Nanobody design against a DUF1902 domain-containing protein

The target is a DUF1902 domain-containing protein from Nitrobacteraceae, and the sequence used may be a single domain of it. The site spans several strands, their adjoining loops and a helix, mixing acidic side chains with hydrophobic ones.

Target sequence: MSPLVIRVDYDEEAGVWVAQSDQIPLVTEADTFEILYRKMPDLIQDVLADNGDPRAGADVPFELITQSNAKPRFRVA

The binder is a 122-residue nanobody, starting from: QVQLVESGGGLVQAGASLRLSCAASGSLVNARYAILGWYRQAPGKQRELVAAIYTGNGNTNYADSVKGRFTISRDRAKNMVYLQMNSLKPEDTAVYYCNFMRTEGSRAYNSWGQGTQVTVSS

Folding the sequences together gives this model.
């Protein structure tokens, strides 16, 4: 069974981390990555149950994935 | 609290189009991180996601069975959500529900509309 993929990005304007899934209808935010990680098990189960997904109540592996760029501080001429 | 009212269902022939509308109101309807969506339930089957739109960034998600045929859209100013259904098939026959989902802490909270019947005859 493939893990559920949860994409995580930082919302600079709101000052929070945002987690979204393309596989189940889930979006949430938290002040830190740790809080996102800790809240995911219960939240995933709630969403699966609310959608009648047969995975509700079973062990559901998930991944938190974030991507960024190492941008240069100043451009070198 | 979010309240949702669907409209636009009906009986149509296979291949026809319908547009469902959902009026959303309430104190949390403009939440930055929430999901507005359409679900459907056919007799004897589990309720399934059809299409969703994320309120913050406008990203959309579709069930595989409707991709290319259905389009979800939102009029933020009027607090309306639409489902344009093209090339309808008998297997699209179901009650269609508008949904609003938000999170608080580690819990998801859903609001559902009353549903609107869509029947597609062969």
């Amino acid at each position: 069974m493939s893990p559920l993929v949860i994409r995580v990005d930082y919302d600079e304007e709101a000052g929070v981390w945002v987690a979204q899934s393309d596989q189940i209808p889930l979006v949430t935010e938290a002040d830190t990555f740790e809080i996102l990680y800790r809240k995911m098990p219960d939240l995933i189960q709630d969403v699966l149950a609310d959608n009648g997904d047969p995975r509700a109540g079973a062990d559901v592996p998930f991944e938190l994935i974030t991507q960024s760029n190492a941008k240069p501080r100043f451009r070198v001429a | 609290q979010v309240q949702l009212v669907e409209s636009g269902g009906g009986l149509v022939q296979a291949g026809a189009s319908l547009r469902l509308s959902c009026a959303a109101s309430g104190s949390l309807v403009n939440a930055r991180y929430a999901i507005l969506g359409w679900y459907r339930q056919a007799p004897g089957k589990q309720r399934e996601l059809v299409a969703a739109i994320y309120t913050g960034n406008g990203n959309t998600n579709y069930a595989d069975s409707v991709k290319g045929r259905f389009t979800i859209s939102r009029d933020r100013a009027k607090n309306m959500v639409y489902l344009q259904m093209n090339s309808l098939k008998p297997e699209d026959t179901a009650v269609y529900y508008c949904n609003f989902m938000r999170t608080e802490g580690s819990r998801a909270y859903n609001s559902w509309g009353q549903g609107t019947q869509v029947t597609v005859s062969s």

Each chain is numbered sequentially, without an antibody numbering scheme. All structures and outcomes here are computed, and nothing is measured in a lab. Each round mutates the nanobody and is compared with the best design so far.

Round 1 makes Y33R and R107K. In CDR1, Y33 hydrogen-bonds to target D11 and packs against D11, V16, V18 and E29, while R107 in CDR3 forms a salt bridge with target D46. The variant ranks far worse. It has no reliable pose, so its contacts cannot be read, though arginine is plausibly a poor substitute for a ring resting on valines.

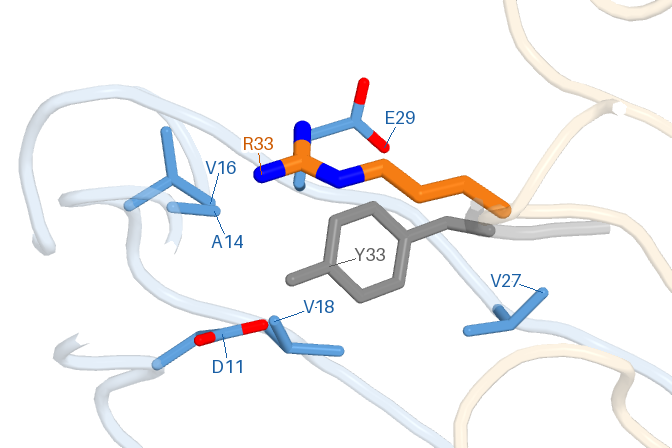
Y33R laid onto the earlier pose near target D11, V16, V18 and E29, with the old side chain gray, the new one orange and target residues blue. These views use one predicted model apiece and draw its polar contacts as dashes; a bond that most other predictions lack is treated as absent in the text.

Round 2 tries N110F in CDR3, where the asparagine hydrogen-bonds to target D50. The modelled interface improves, and the mutation is kept. F110 lies against D46, V47 and D50 of the target helix, and binder W112 and M101 pick up target D50 and L26. In this setting, the broader packing may outweigh the lost hydrogen bond.

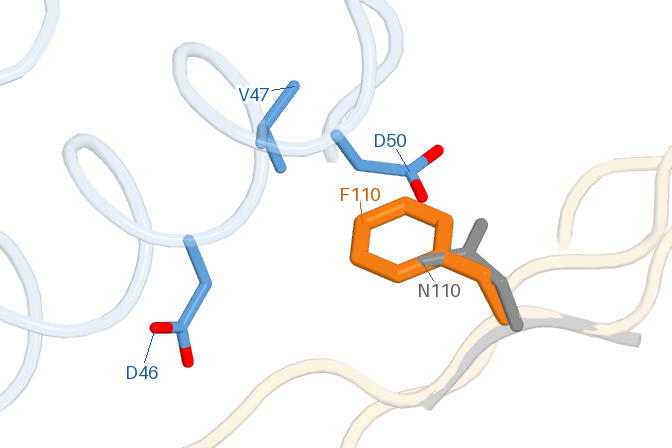
N110F beside target D46, V47 and D50.

Round 3 pairs A34T with F110L. A34 in CDR1 only grazes target V27, whereas F110 covers D46, V47 and D50. This design ranks worse and is dropped. T34 adds no contact, L110 no longer reaches D46, and framework Y39 loses its hydrogen bond to target N51. Reduced coverage of the helix may contribute.

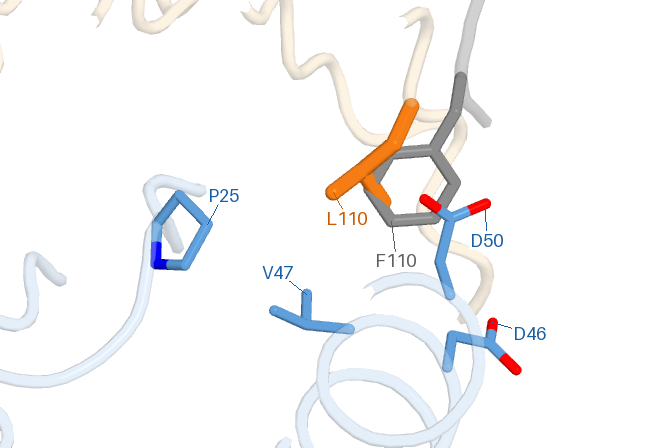
F110L with target P25, D46, V47 and D50.

Round 4 combines I35L, N99G and S106D. I35 in CDR1 packs on target P25, L26 and V27; in CDR3, N99 brushes target D50 and S106 rests against K39. The combination underperforms in silico. L35 retains only P25, G99 has no stable contact, and D106 sits close to target D42. Repulsion between those aspartates is a possible cause, but it is not tested separately.

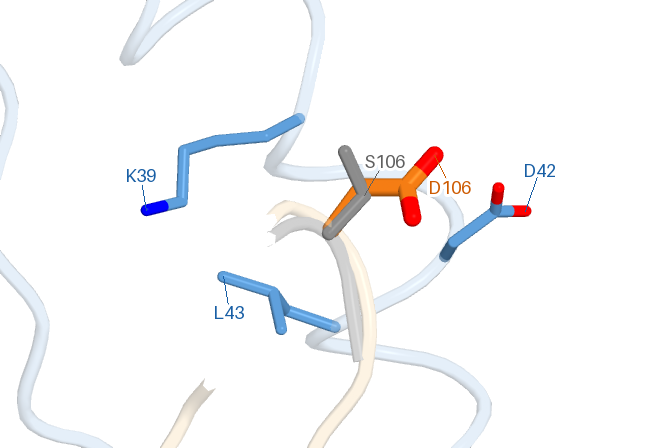
S106D near target K39, D42 and L43.

Round 5 makes I35V, S106L and F110I, changing the residues that touch target P25 to V27, K39 and the helix around V47, respectively. The modelled interface deteriorates sharply. V35 misses L26 and I110 misses D46, while L106 still meets K39. Binder R107 also loses its salt bridge and N57 its hydrogen bond to target Q20, so several losses may add up.

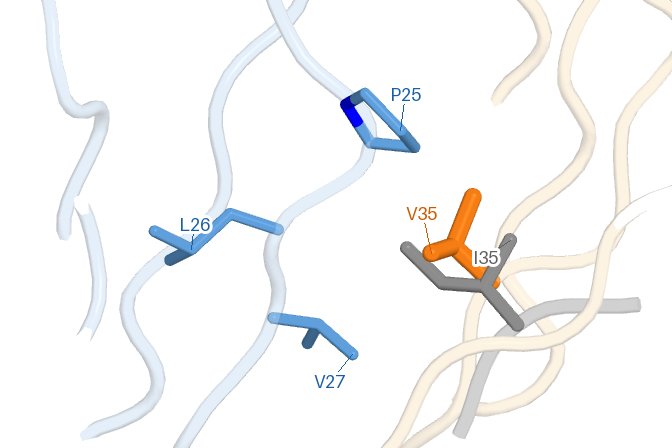
I35V against target P25, L26 and V27.

Round 6 tests I35E alone, putting a charge where isoleucine packs on target P25, L26 and V27. The ranking is essentially unchanged, and I35 stays. E35 touches only P25, but binder Y54 gains packing on P25 and N59 a hydrogen bond to target Q20. Either these compensate, or the full packing of I35 matters less than it appears to.

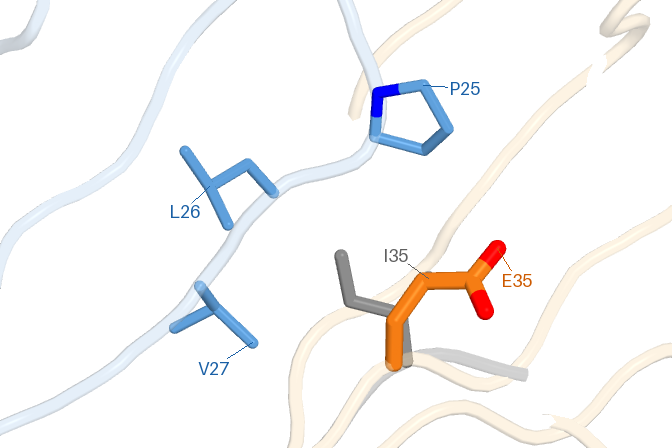
I35E against target P25, L26 and V27.

Round 7 brings R32I, Y54F and N57D. R32 in CDR1 forms salt bridges with target D11 and E13. In CDR2, Y54 packs on target Q20 and V27 and hydrogen-bonds to the S21 backbone, and N57 hydrogen-bonds to Q20. The set is expected to reduce affinity. I32 has no lasting contact, F54 keeps the packing without the hydrogen bond, and D57 hardly reaches Q20. Each removes a polar interaction, and any could be responsible.

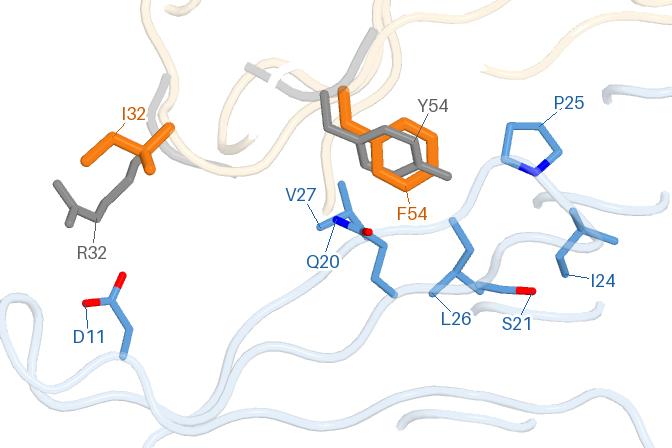
Y54F and R32I with target D11, Q20, S21 and V27.

Round 8 consists of Y33M, R107W and A108I. Y33 sits on the target's strands and bonds to D11, R107 pairs with target D46, and the backbone of A108 also bonds to D46. The result ranks far worse. No dependable pose emerges, but methionine cannot reproduce the tyrosine's hydroxyl bond and tryptophan cannot form a salt bridge, so both ends of the interface may suffer.

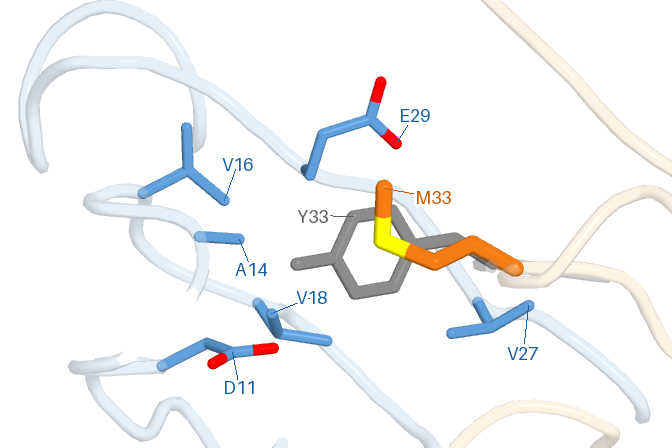
Y33M laid onto the earlier pose near target D11, V16, V18 and E29.

Round 9 introduces Y33K, N57F and A108L, at residues that hydrogen-bond to target D11, Q20 and D46, respectively. The variant underperforms badly in silico. Its placement on the target is again uncertain. Replacing Y33 is common to rounds 1, 8 and 9, which suggests that the tyrosine matters, although other mutations always accompany it.

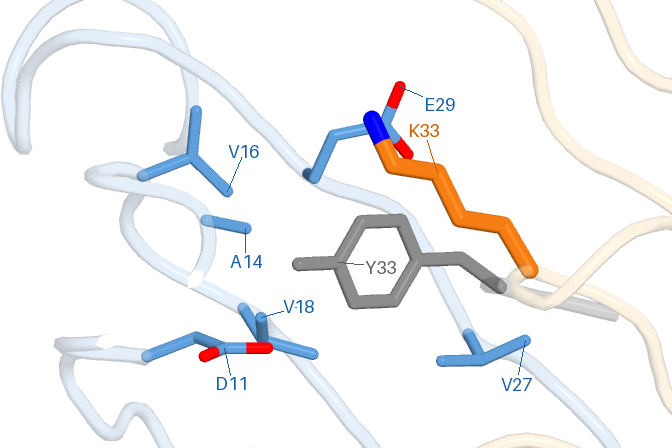
Y33K laid onto the earlier pose near target D11, V16, V18 and E29.

Round 10 makes N59Y in CDR2, where the asparagine has no steady contact with the target. The change is expected to enhance affinity and is carried forward. Y59 packs on target D22, and binder Y33 gains contact with V27. The larger ring probably helps by adding surface without giving up an existing interaction.

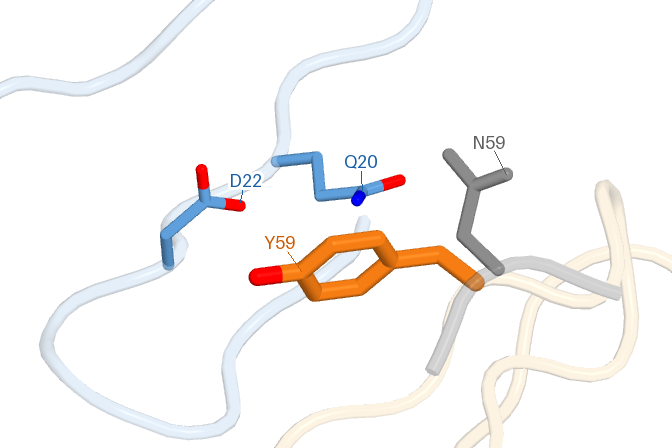
N59Y near target Q20 and D22.

Round 11 joins I35V with G105R. I35 packs on target P25, L26 and V27, and G105 in CDR3 bonds through its backbone to target K39. The pair ranks worse. Both new residues keep the same contacts, so these offer no explanation. Glycine may permit a loop shape that arginine strains.

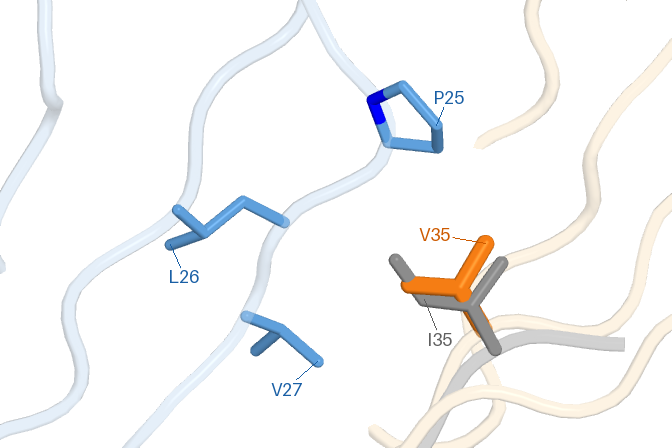
I35V with target P25, L26 and V27.

Round 12 applies T103I and R107D in CDR3. T103 hydrogen-bonds to target T28 and packs on T28 and L43, and R107 forms the salt bridge to D46. The design ranks much worse. The model cannot settle on a pose. Isoleucine lacks the threonine's hydroxyl, and aspartate would face target D46 with a like charge, so both are plausible liabilities.

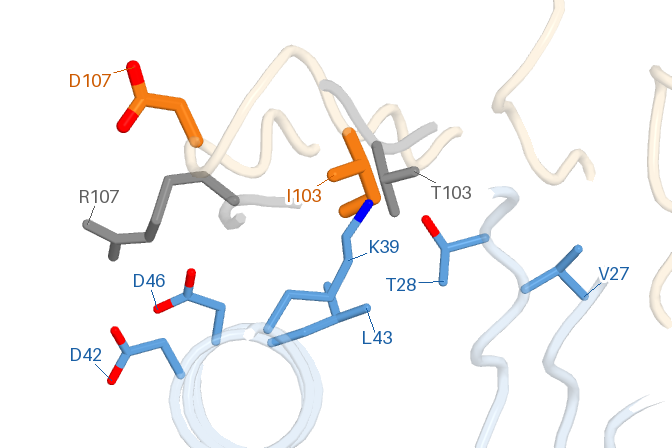
T103I and R107D near target T28, L43 and D46.

Round 13 makes G56Y and T103S. G56 in CDR2 has no stable target contact, while T103 bonds to target T28 and packs on L43. The variant outperforms in silico, and both mutations are retained. Y56 hydrogen-bonds to target D9 and packs on D9, D11 and V18. S103 preserves the threonine's contacts and adds a bond to the target V27 backbone. The new aromatic surface and the smaller hydroxyl side chain could each help.

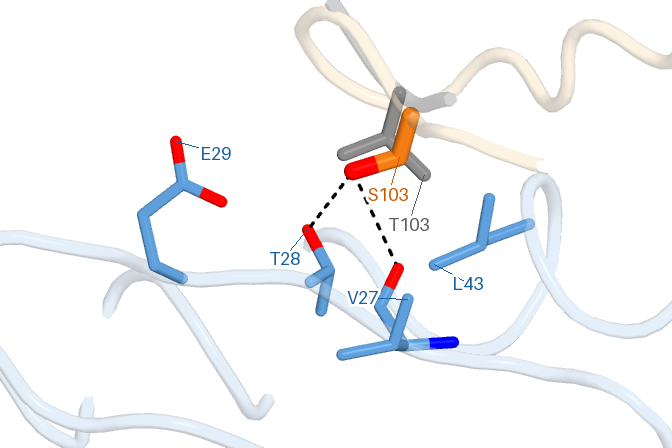
T103S with target V27, T28, E29 and L43.

Round 14 tests S103L alone, replacing the serine that hydrogen-bonds to target T28 and the V27 backbone. The modelled interface deteriorates greatly. L103 packs on target L26, V27, T28 and L43 but makes neither bond, and binder S106 loses its backbone bond to L43. The position appears to need a small polar side chain, and extra hydrophobic contact does not make up for it.

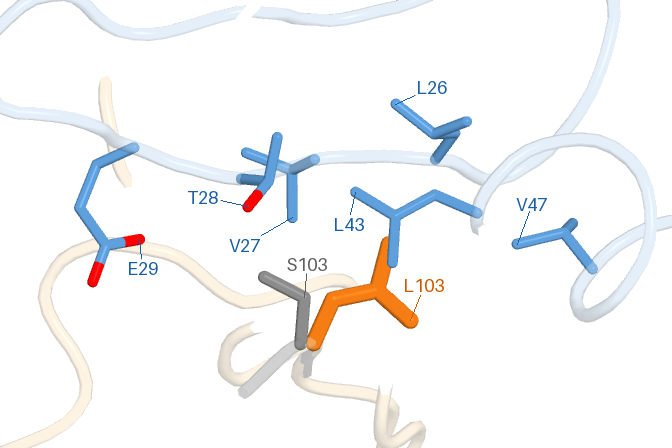
S103L among target L26, V27, T28 and L43.

Round 15 pairs Y54R with Y56D. Y54 packs on target Q20 and bonds to the S21 backbone, and Y56 covers target D9, D11 and V18. A large reduction in affinity is predicted. R54 keeps only the Q20 packing, while D56 gives up the ring's contacts and lies near the similarly charged D11. Lost bonds and repulsion probably act together.

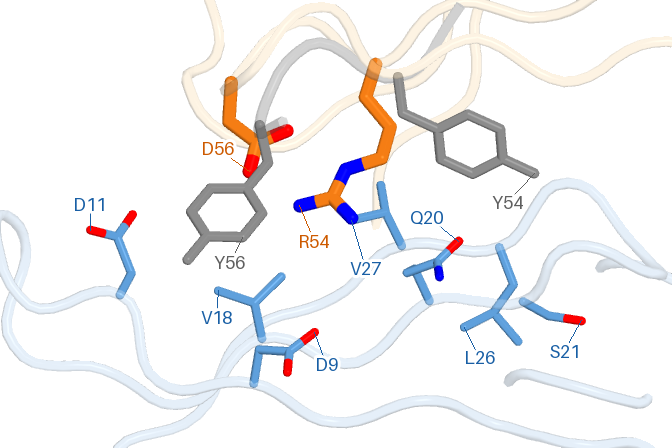
Y54R and Y56D near target D9, D11, V18, Q20 and S21.

Round 16 combines L28G, Y109V and F110N. Neither L28 in CDR1 nor Y109 in CDR3 steadily touches the target, while F110 packs on target V47 and D50. The design ranks better and becomes the best design so far. N110 restores the original hydrogen bond to D50, and binder Y54 gains contacts with target V27 and the I24 backbone. G28 and V109 make no steady contact but may alter loop shape. Given round 2, the preference at 110 may depend on its surroundings, or the other mutations may supply the gain.

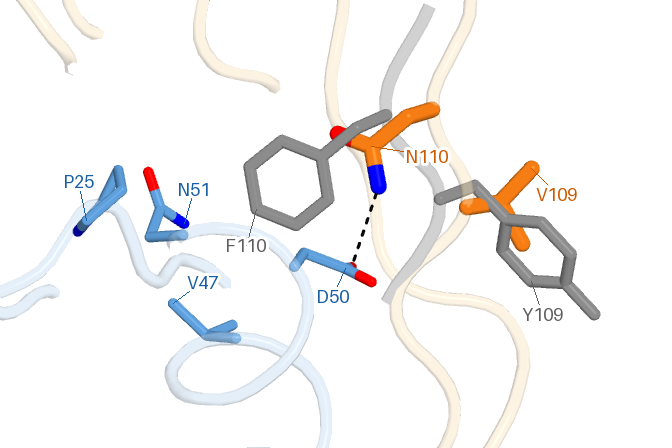
F110N and Y109V with target V47, D50 and N51.

Round 17 makes R32T and Y54L. R32 pairs with target D11 and E13, and Y54 packs on target Q20 and V27 while bonding to the S21 and I24 backbone. This variant falls far behind in silico. T32 has no stable contact, L54 keeps only the packing, and framework Y39 comes away from target N51. As in round 7, the loss of polar anchors is the likely cost.

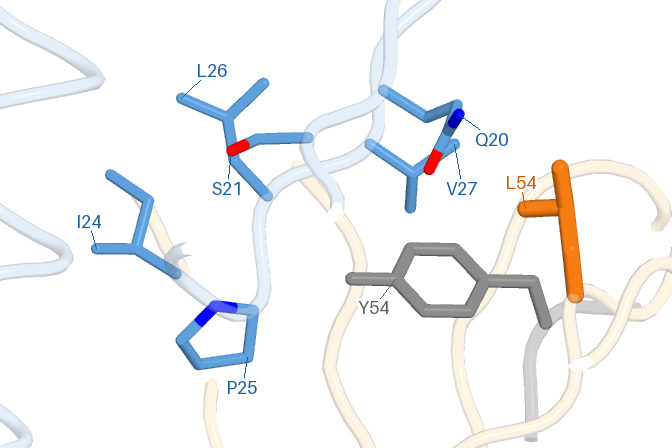
Y54L near target Q20, S21, I24 and V27.

Round 18 tries I35Q and Y54R, at the isoleucine on target P25 to V27 and the tyrosine on Q20, S21, I24 and V27. The modelled interface deteriorates. Q35 bonds to the target P25 and L26 backbone, and R54 to Q20 and the S21 backbone. However, binder N57 loses Q20, Y56 its packing on D9 and S103 its packing on T28, so the new bonds may come at their neighbors' expense.

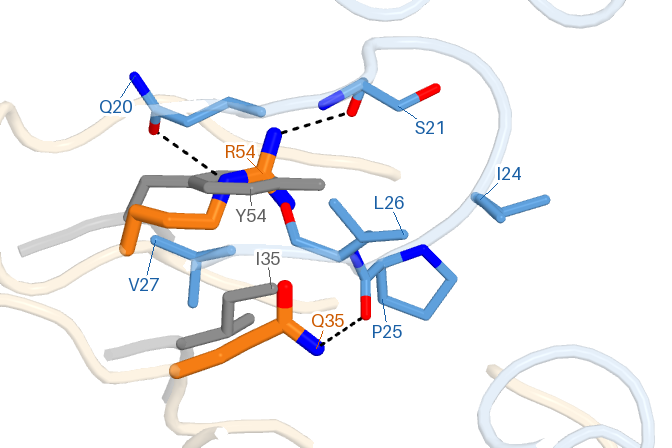
Y54R and I35Q with target Q20, S21, P25, L26 and V27.

Round 19 brings Y54W, G105R and R107D. Y54 lies on target Q20 and V27, G105 bonds to target K39, and R107 pairs with D46. The design ranks far worse. W54 packs on target Q20, S21, I24 and P25, and R105 trades the K39 bond for a salt bridge to target D31. D107 loses steady contact, and binder S103 and S106 lose interactions with L43. A loosened CDR3 grip on the helix may outweigh the additions.

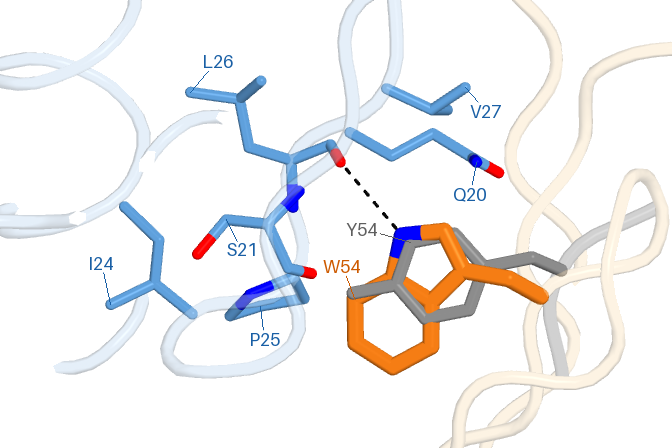
Y54W among target Q20, S21, I24, P25 and L26.

The best design overall comes from round 16 and ranks far better than the start, with a confidently predicted interface. It carries L28G, G56Y, N59Y, T103S and Y109V, and position 110 is back to asparagine.

Final sequence: QVQLVESGGGLVQAGASLRLSCAASGSGVNARYAILGWYRQAPGKQRELVAAIYTYNGYTNYADSVKGRFTISRDRAKNMVYLQMNSLKPEDTAVYYCNFMRSEGSRAVNSWGQGTQVTVSS

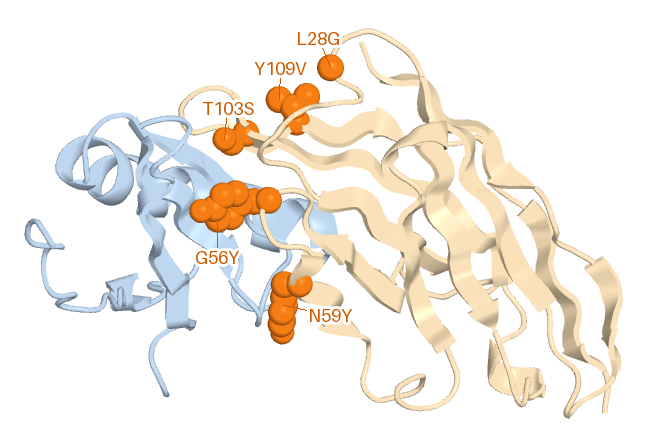
The whole final complex, with the target pale blue, the binder pale orange and side chains that differ from the start as orange spheres.

Across the target's strands and loops, the predictions favor tyrosines, which offer both packing and hydrogen bonds: binder Y33 at target D11, V16 and V18, Y54 at Q20, S21 and V27, Y56 at D9, and Y59 packing on D22. They also favor arginines facing acidic residues, with binder R32 at target D11 and E13 and R107 at D46. Apart from Y59, the evidence for these residues comes from combined mutations.

In CDR3, the predictions favor a small hydroxyl side chain at 103 against target T28, and keeping glycine at 105. Position 110 accommodates asparagine or phenylalanine beside target D50, depending on context. Position 35 tolerates glutamate, though nothing tried there improves on isoleucine. The changes to avoid are bulky hydrophobic residues at 103, aspartates at 56, 106 or 107 next to the target's own acids, and substitutions that give up the polar anchors at 32, 33, 54 and 107.